The target is a DUF2200 domain-containing protein.

Target sequence: MDKGKIYNMDFKKIYPLLVSKAEKKGRSMNEVDQVINWLTGYSAGEIKKAAASSMTYGDFFRNAPRPNPDRYMIKGTVCGVRVEDIEEPLMREIRYLDKLVDELAKGKPMEKILRTPQQRERLAEGREKISDGQKGL

Starting nanobody binder, numbered sequentially along the chain: QVQLVETGGGLVQAGGSLRLSCATSGFDFRIAVGGWYRQAPGKERELVASIDPYGLPIYADSVKGRFTISRDNAKNTISLEMNSLKPDDTAVYYCNIRETDDPPDANWGQGTQVTVSS

Predicted starting complex, target first:
């Protein structure tokens, strides 16, 4: 099948499928919107406008307001492909979203889905530590 | 309640063609990833082809250009058109369908035998 066919599909037909995949497993439309916002920078209102328009799925990603630079931390398989191995930029963005929605459907906690180096930053903020090493010397 | 029924296997001479069909029920077909797998005697089950909810296929290298996977969302079916068959294609062919990207380990049909004579 021609990959250009997926780029020309209407976002208004795809977005309900993403929401349905999540909702069937007890997640919410709001969580899907948070995943899309994290990945693309679209607000919930902008997502709603895009889903009410004739915007194509390809243009949805081409016009993303603020693609998240941390999205390159997304790794693993979805729909039989490893997302980190995808070379074509637009297909890679589509598969990133597929991977994140799949993680929602599998019950993964949102803080693990929305990749961030925040844990390293929190440790670097000077949290006091208590050393057990002096006790054993 | 997920049900998978494979049909269309048989005996065919090398160079021939077969079309396998998988009738499915018990899940939301629109969001599902479908696939055909095969297992020859004494070998592990291997992926032959898969097709995602968008209709994008993936093929094993050994079948590229000879096999075509398709889906019909109106009939909840996944099909595999096999052309230019070789004796090495002899196997039991299994359909699998899943709603998440979990490993395909639980929802298998009985399979359909494909035998390619030389």
């Amino acid at each position: 099948m021609d990959k250009g066919k997926i780029y020309n599909m209407d976002f208004k037909k795809i977005y309900p499928l993403l929401v349905s995949k999540a909702e069937k497993k007890g997640r919410s439309m709001n969580e899907v919107d948070q995943v899309i916002n994290w990945l693309t920078g679209y607000s919930a209102g902008e997502i709603k406008k895009a889903a009410a328009s004739s915007m194509t799925y390809g243009d949805f990603f081409r016009n993303a307001p603020r693609p998240n630079p941390d999205r390159y931390m997304i790794k693993g398989t979805v729909c039989g492909v490893r997302v980190e191995d995808i070379e074509e930029p637009l297909m890679r963005e589509i598969r990133y979203l597929d991977k994140l929605v799949d993680e929602l459907a599998k019950g993964k906690p949102m803080e693990k889905i929305l990749r961030t180096p925040q844990q390293r930053e929190r440790l670097a903020e000077g949290r006091e530590k208590i050393s057990d090493g002096q006790k054993g010397l | 309640q997920v049900q998978l029924v494979e049909t269309g296997g048989g005996l065919v001479q090398a160079g021939g063609s077969l079309r396998l069909s998988c009738a499915t029920s018990g899940f939301d077909f629109r969001i599902a990833v479908g696939g055909w797998y095969r297992q020859a005697p004494g070998k592990e089950r291997e992926l032959v082809a898969s097709i995602d909810p968008y209709g994008l296929p993936i093929y094993a290298d050994s079948v590229k250009g000879r096999f075509t996977i398709s889906r019909d969302n109106a009939k909840n079916t996944i099909s595999l058109e096999m052309n230019s068959l070789k004796p090495d294609d002899t196997a039991v062919y299994y359909c699998n369908i899943r709603e998440t990207d979990d490993p395909p380990d639980a929802n298998w049909g009985q399979g359909t035998q494909v035998t390619v004579s030389s």

All structures and changes in binding described here come from computation, and none has been checked by experiment.

## Variant 1

Tyr54Phe/Ile58Leu ranks worse than the starting design, which remains the working design. In the binder's CDR2, Tyr54 lies against target Ile6, Ile14 and Tyr57 and hydrogen-bonds to target Asp98, while Ile58 rests on the target loop at Gly80 and Val81. Phenylalanine lacks the hydroxyl for that bond, and leucine branches differently from isoleucine. Either could matter, but the variant's pose is too uncertain to tell.

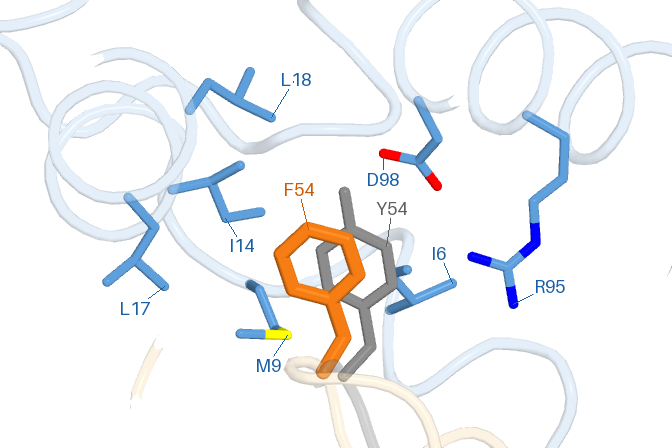
Tyr54Phe near target Ile6, Ile14 and Asp98, with the old side chain gray, the new one orange and target residues blue. Throughout, dashed lines are the polar contacts of just the one model drawn; the text goes by what most predictions agree on, which may be fewer bonds.

## Variant 2

Tyr54Gly/Leu56Phe is predicted to destabilize the complex greatly. Glycine removes the whole side chain that filled the largely hydrophobic site around target Ile6 and Ile14. Phenylalanine puts a rigid ring where binder Leu56 met target Ile6 and Met91. No reliable pose emerges, so lost burial and crowding are only possible explanations.

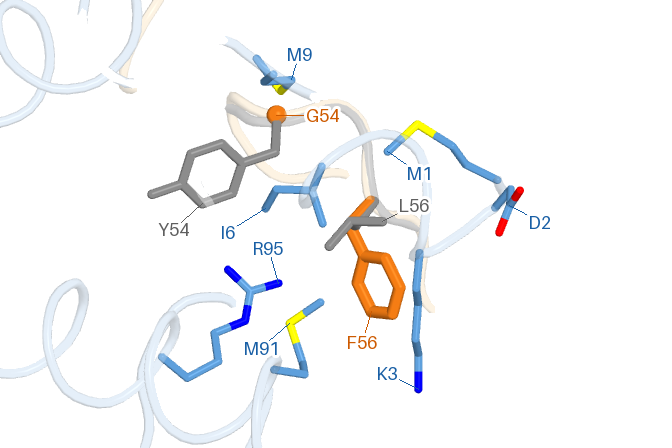
Tyr54Gly/Leu56Phe laid onto the earlier design's pose, near target Ile6, Met9 and Met91.

## Variant 3

With Asp52Trp/Pro57Leu, the design ranks far worse. Binder Asp52 sits against target Cys79 and forms a salt bridge with Arg95 on a target helix; binder Pro57 touches target Met1. Tryptophan is much larger than aspartate and cannot supply its charge, while leucine relaxes the backbone constraint of proline. The variant cannot be placed with confidence, leaving its new contacts unknown.

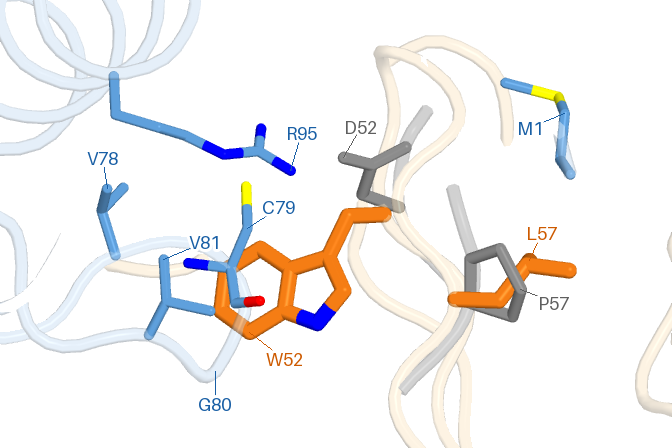
Asp52Trp/Pro57Leu superimposed on the earlier design's pose, near target Met1, Cys79 and Arg95.

## Variant 4

Val33Asn/Asp52Glu also ranks far worse, again without a dependable pose. Both original binder residues contact target Cys79. Asparagine makes a nonpolar CDR1 contact polar, and glutamate keeps the negative charge but carries it one carbon farther out. Retaining the charge at position 52 is therefore not enough in this pair, although either substitution could be responsible.

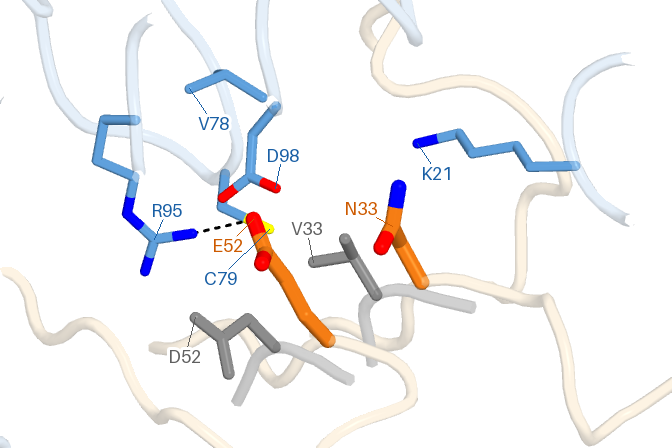
Val33Asn/Asp52Glu near target Val78, Cys79 and Arg95.

## Variant 5

Arg30Met/Leu56Ile ranks about level with the working design and is not kept. Methionine only grazes target Leu17, which binder Arg30 leaned against, while isoleucine preserves the contacts with target Ile6 and Met91. Binder Asp101 gains a hydrogen bond to the backbone of target Gly80. The result suggests that position 30 does not need a charge and that position 56 accepts another aliphatic residue of the same size.

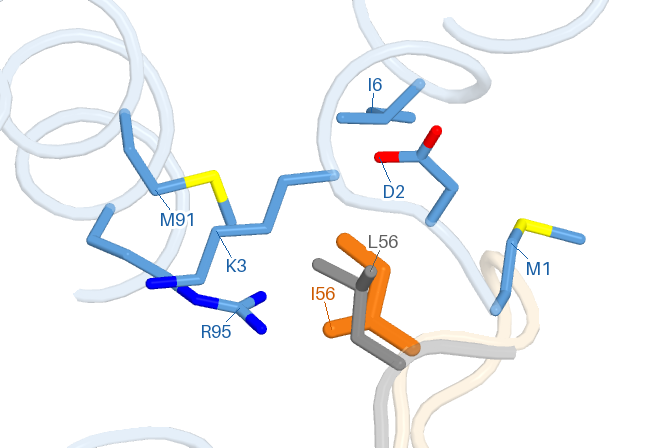
Leu56Ile near target Ile6, Met91 and Arg95.

## Variant 6

Pro53Phe/Glu99Tyr is predicted to stabilize the complex greatly and becomes the working design. Binder Pro53 had no steady target contact, and phenylalanine just brushes target Asp98. In CDR3, tyrosine gives up the salt bridges from Glu99 to target Lys24 and Lys25 but stays against Lys24, where a ring can cover the nonpolar stem of the lysine.

Elsewhere, binder Asp101 takes over the bridge to target Lys25, and hydrogen bonds form from binder Tyr54 to target Tyr57 and from binder Thr100 to target Asp102. Some contacts disappear, including the bridge from binder Asp102 to target Lys106. With so much rearranged, neither substitution can take the credit alone.

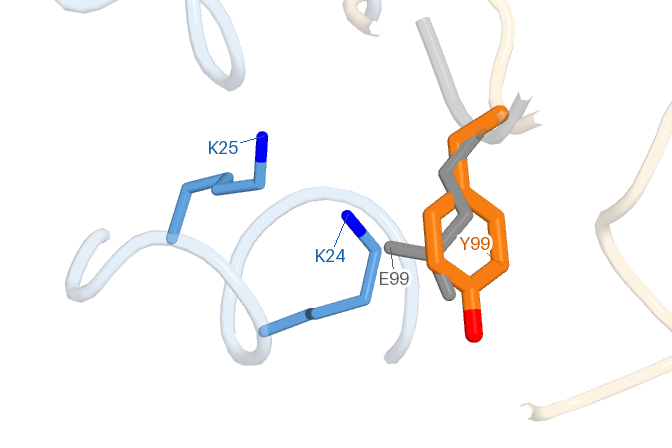
Glu99Tyr beside target Lys24 and Lys25.

## Variant 7

A large destabilization is predicted for Leu56Asp/Asp101Asn. At binder position 56, aspartate gains a salt bridge to target Arg95 but loses target Met91 and places a charge beside hydrophobic Ile6. Binder Asn101 loses the bridge to target Lys25 and instead hydrogen-bonds to target Asp102 and the Cys79 backbone. The new polar contacts may not repay the cost of taking these groups out of water.

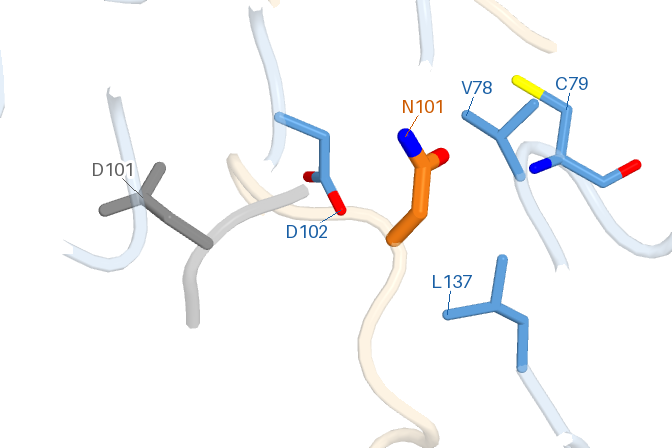
Asp101Asn near target Val78, Cys79 and Asp102, with the old binder laid onto the new pose.

## Variant 8

Asp52Ser/Thr100Asp ranks far worse than the working design. Serine loses the salt bridge to target Arg95 and only skims it and Cys79. Binder Asp100 gains a bridge to target Lys21, but replaces the threonine's hydrogen bond to target Asp102 with a close approach of like charges. Binder Tyr54 also loses target Tyr57. Both substitutions carry a plausible electrostatic cost.

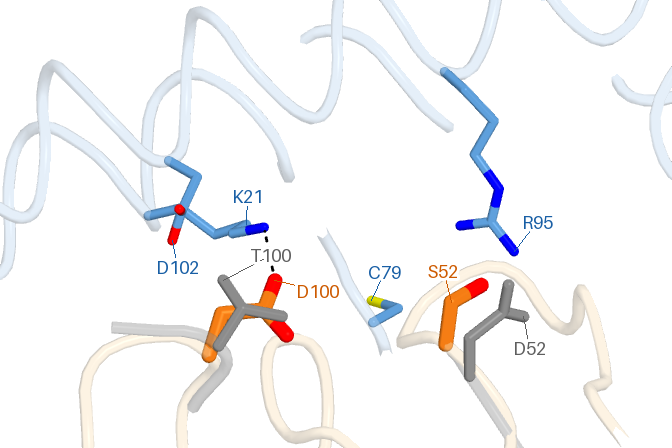
Asp52Ser/Thr100Asp near target Lys21, Cys79, Arg95 and Asp102.

## Variant 9

Ile31Val/Tyr99Lys is predicted to destabilize the complex substantially. Binder Ile31 spans Leu17, Lys21 and Lys24 along a target helix, whereas the shorter valine hardly reaches Leu17. Binder Lys99 loses the tyrosine's contact with target Lys24 and brings a positive charge near Lys25, whose bridge to binder Asp101 disappears. Reduced packing and repulsion probably outweigh a new bridge from binder Asp28 to target Lys24.

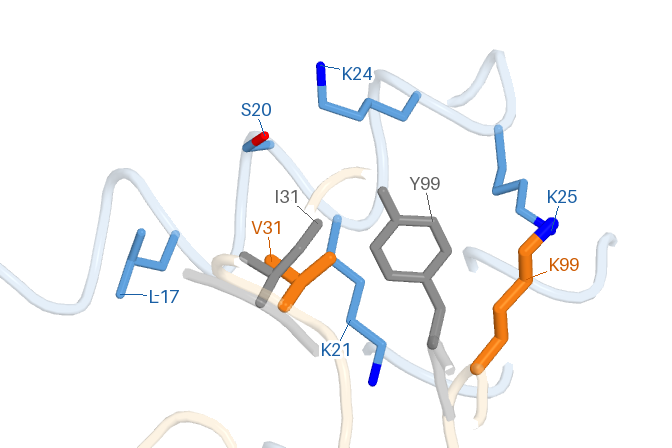
Ile31Val/Tyr99Lys near target Leu17, Lys21, Lys24 and Lys25.

## Variant 10

Phe53Asn/Pro57Ile ranks far worse and yields no trustworthy pose. The original binder residues make only glancing contacts, Phe53 with target Asp98 and Pro57 with target Met1, so these contacts do not explain the loss. A change in CDR2 shape is one possibility.

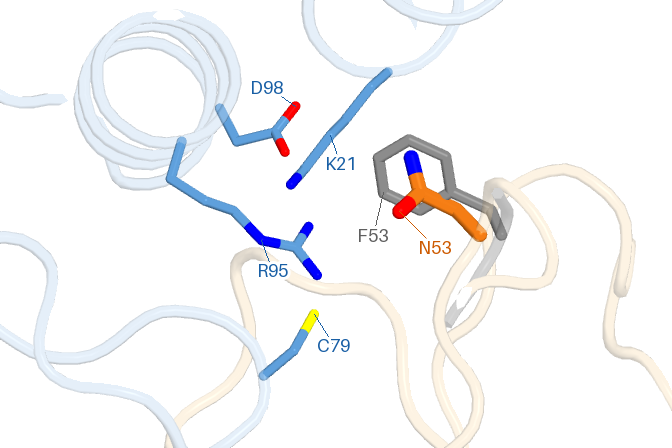
Phe53Asn near target Lys21, Arg95 and Asp98.

## Variant 11

For Asp52Ser/Leu56Met, the prediction is again a strong destabilization. Methionine keeps target Ile6 and Met91 and extends to Arg95, but serine forfeits the salt bridge to that arginine. Binder Tyr54 loses target Ile14 and Tyr57. Asp52Ser has now fared badly with two different partners, suggesting that the aspartate helps to seat CDR2.

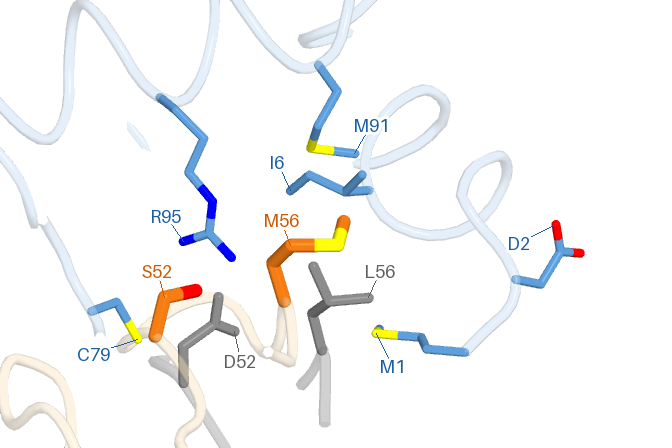
Asp52Ser/Leu56Met near target Ile6, Cys79, Met91 and Arg95.

## Variant 12

Pro104Ala/Ala106Asp ranks better, and both substitutions enter the working design. Neither CDR3 position touches the target steadily, before or after. Elsewhere, binder Ile31, Phe53 and Ile58 gain contact with target Ser20, Leu17 and Val81, respectively, while binder Thr100 loses its hydrogen bond and Asp101 its salt bridge. The benefit may be indirect, through loop conformation or added negative charge facing a lysine-rich surface; the contacts do not settle it.

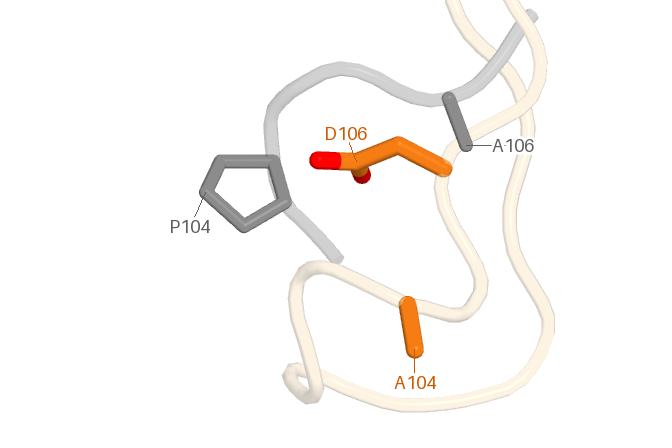
Pro104Ala/Ala106Asp, with no target residue close enough to be drawn.

## Variant 13

Gly34Val/Phe53Met is predicted to stabilize the complex and is carried forward. Binder Phe53 by now lies against target Leu17 and Leu18; methionine keeps both and also reaches Lys21, perhaps because a flexible chain follows the helix surface more closely. Binder Ile31 gains a backbone hydrogen bond to that lysine. Position 34 has no steady target contact in either form, though valine might stiffen CDR1. The two contributions cannot be separated.

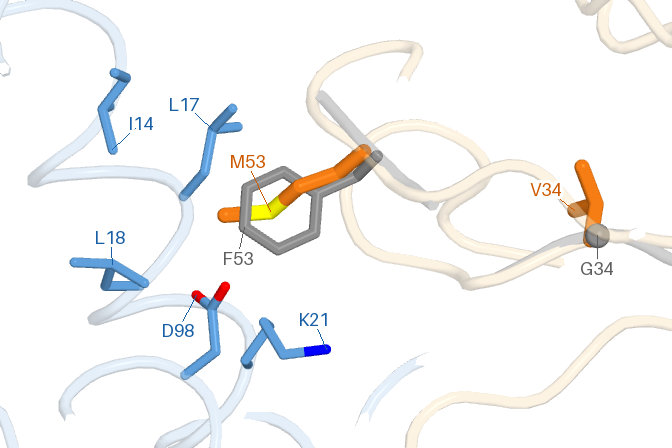
Gly34Val/Phe53Met, with target Leu17, Leu18 and Lys21.

## Variant 14

With Asp52Phe/Asp101Gln, the design ranks far worse. Binder Phe52 contacts target Val78, Cys79 and Asp98 but cannot form the bridge to Arg95. Glutamine removes the repulsion between binder Asp101 and target Asp102 and touches target Val78. As in variant 11, binder Tyr54 loses target Ile14 and Tyr57. The added packing and relieved repulsion apparently cannot make up for the disturbance to CDR2.

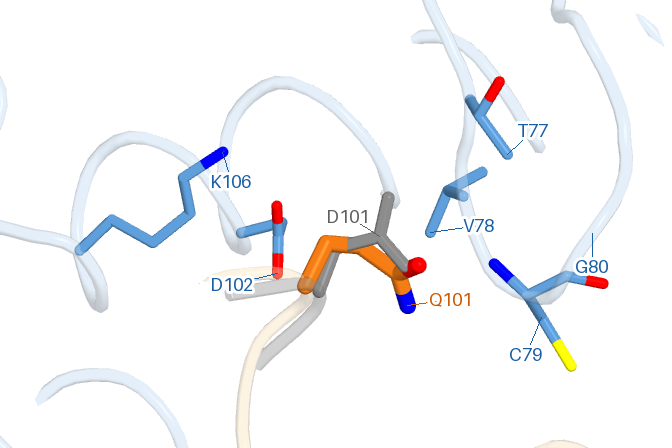
Asp101Gln near target Val78, Asp102 and Lys106.

## Variant 15

Met53Trp/Tyr54Met leaves the ranking essentially unchanged and is set aside. Tryptophan adds target Ile14 to the contacts of binder position 53. Binder Met54 retains target Ile6, Ile14, Tyr57 and Ile94, but loses Met9 and the hydrogen bonds to Tyr57 and Asp98. The tyrosine hydroxyl is thus dispensable in this setting, possibly because the larger neighbor compensates, and it cannot simply be blamed for variant 1.

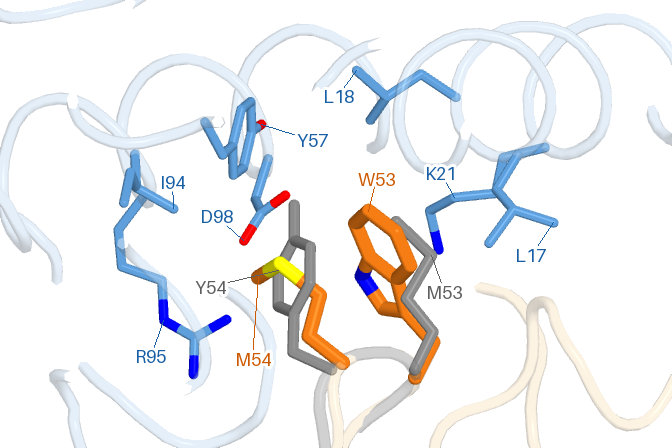
Met53Trp/Tyr54Met near target Leu17, Leu18, Tyr57, Ile94 and Asp98.

## Variant 16

Asp28Tyr/Pro57Leu is predicted to leave the stability of the complex about the same, so the working design stands. Binder Tyr28 trades a faint contact with target Lys24 for packing and a hydrogen bond at Ser20. Binder Leu57, like proline, only grazes target Met1. Its apparent tolerance here points toward Asp52Trp as the likelier problem in variant 3.

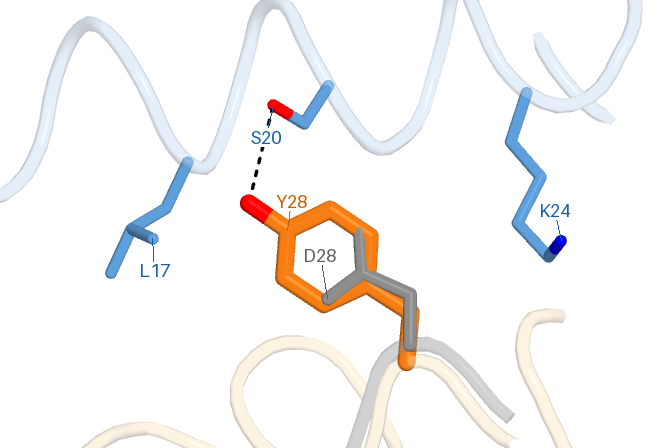
Asp28Tyr near target Leu17, Ser20 and Lys24.

## Variant 17

Met53His/Pro103Glu ranks about the same and is not adopted. Histidine keeps target Leu17 and Lys21, loses Leu18 and gains a hydrogen bond to Asp98, which may be a roughly even trade. Binder Arg30 also loses target Leu17. Position 103 makes no steady contact as either proline or glutamate.

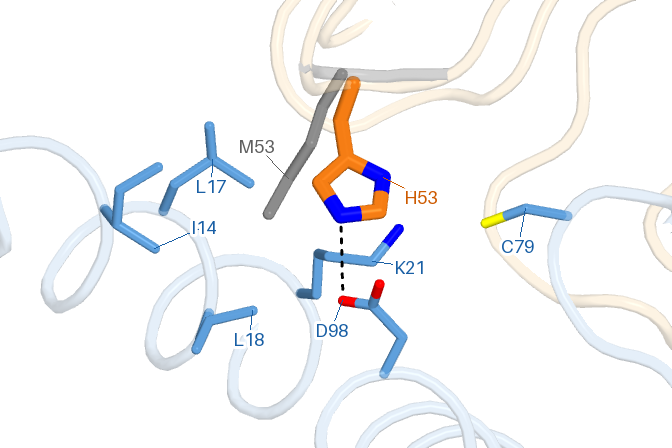
Met53His near target Leu17, Leu18, Lys21 and Asp98.

## Variant 18

Arg30Trp/Ile31Leu ranks worse and is dropped. Tryptophan rests against target Leu17, as arginine did. Leucine keeps target Leu17 and Ser20 but loses Lys21 and Lys24, including the backbone hydrogen bond to Lys21. Binder Met53 also loses target Leu18, and binder Tyr54 its hydrogen bond to target Tyr57. Together with variant 9, this suggests that both the length and the branching of isoleucine suit this helix, though neither variant isolates the position.

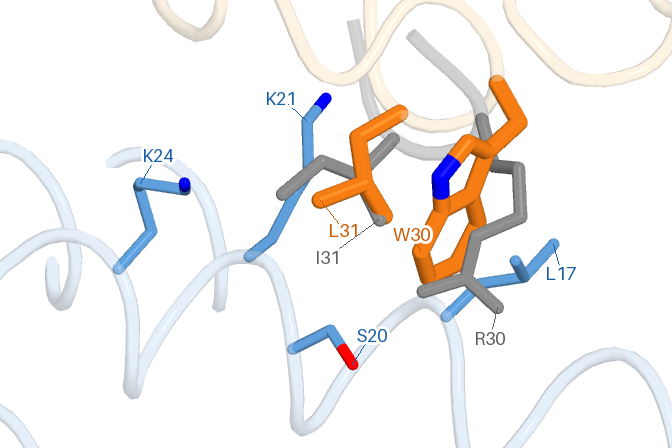
Arg30Trp/Ile31Leu near target Leu17, Ser20, Lys21 and Lys24.

## What this target wants from a binder

The best design is variant 13, which differs from the start by Gly34Val/Pro53Met/Glu99Tyr/Pro104Ala/Ala106Asp. It ranks far better than the starting design, and its interface is predicted with confidence.

Final sequence: QVQLVETGGGLVQAGGSLRLSCATSGFDFRIAVVGWYRQAPGKERELVASIDMYGLPIYADSVKGRFTISRDNAKNTISLEMNSLKPDDTAVYYCNIRYTDDPADDNWGQGTQVTVSS

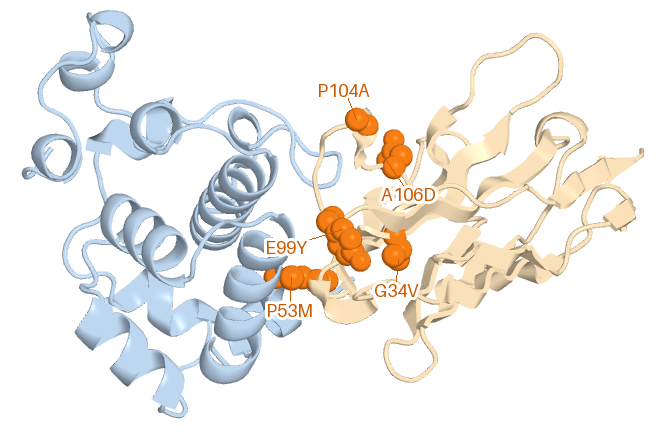
The whole final complex, with the target pale blue, the binder pale orange and side chains that differ from the start as orange spheres.

Because substitutions came in pairs, preferences at single positions are inferences. The predictions favor an interface centered on CDR2. Binder Asp52 pairs with target Arg95, and every variant replacing it ranks far worse. Position 54 suits a large, mostly hydrophobic side chain among target Ile6, Ile14, Tyr57 and Ile94: tyrosine adds hydrogen bonds, while methionine is tolerated alongside Trp53. Position 56 suits leucine or isoleucine against target Ile6 and Met91.

Along the target helix from Leu17 to Lys25, the predictions favor binder Ile31, a sizable residue such as methionine at 53, and tyrosine at 99, with binder Asp105 supplying a salt bridge to target Lys25. Binder positions 28, 30, 57 and 103 each accept at least one alternative, and Val34, Ala104 and Asp106 belong to improved designs without steadily touching the target.

The predictions argue against replacing binder Asp52, stripping the side chain from 54, or shortening or rebranching Ile31. They also disfavor a charge at 56, a positive residue at 99 facing the target's lysines, and an added acid at 100 beside target Asp102. A new salt bridge or hydrogen bond is not enough reason to keep a substitution, since several variants gain one and still rank worse.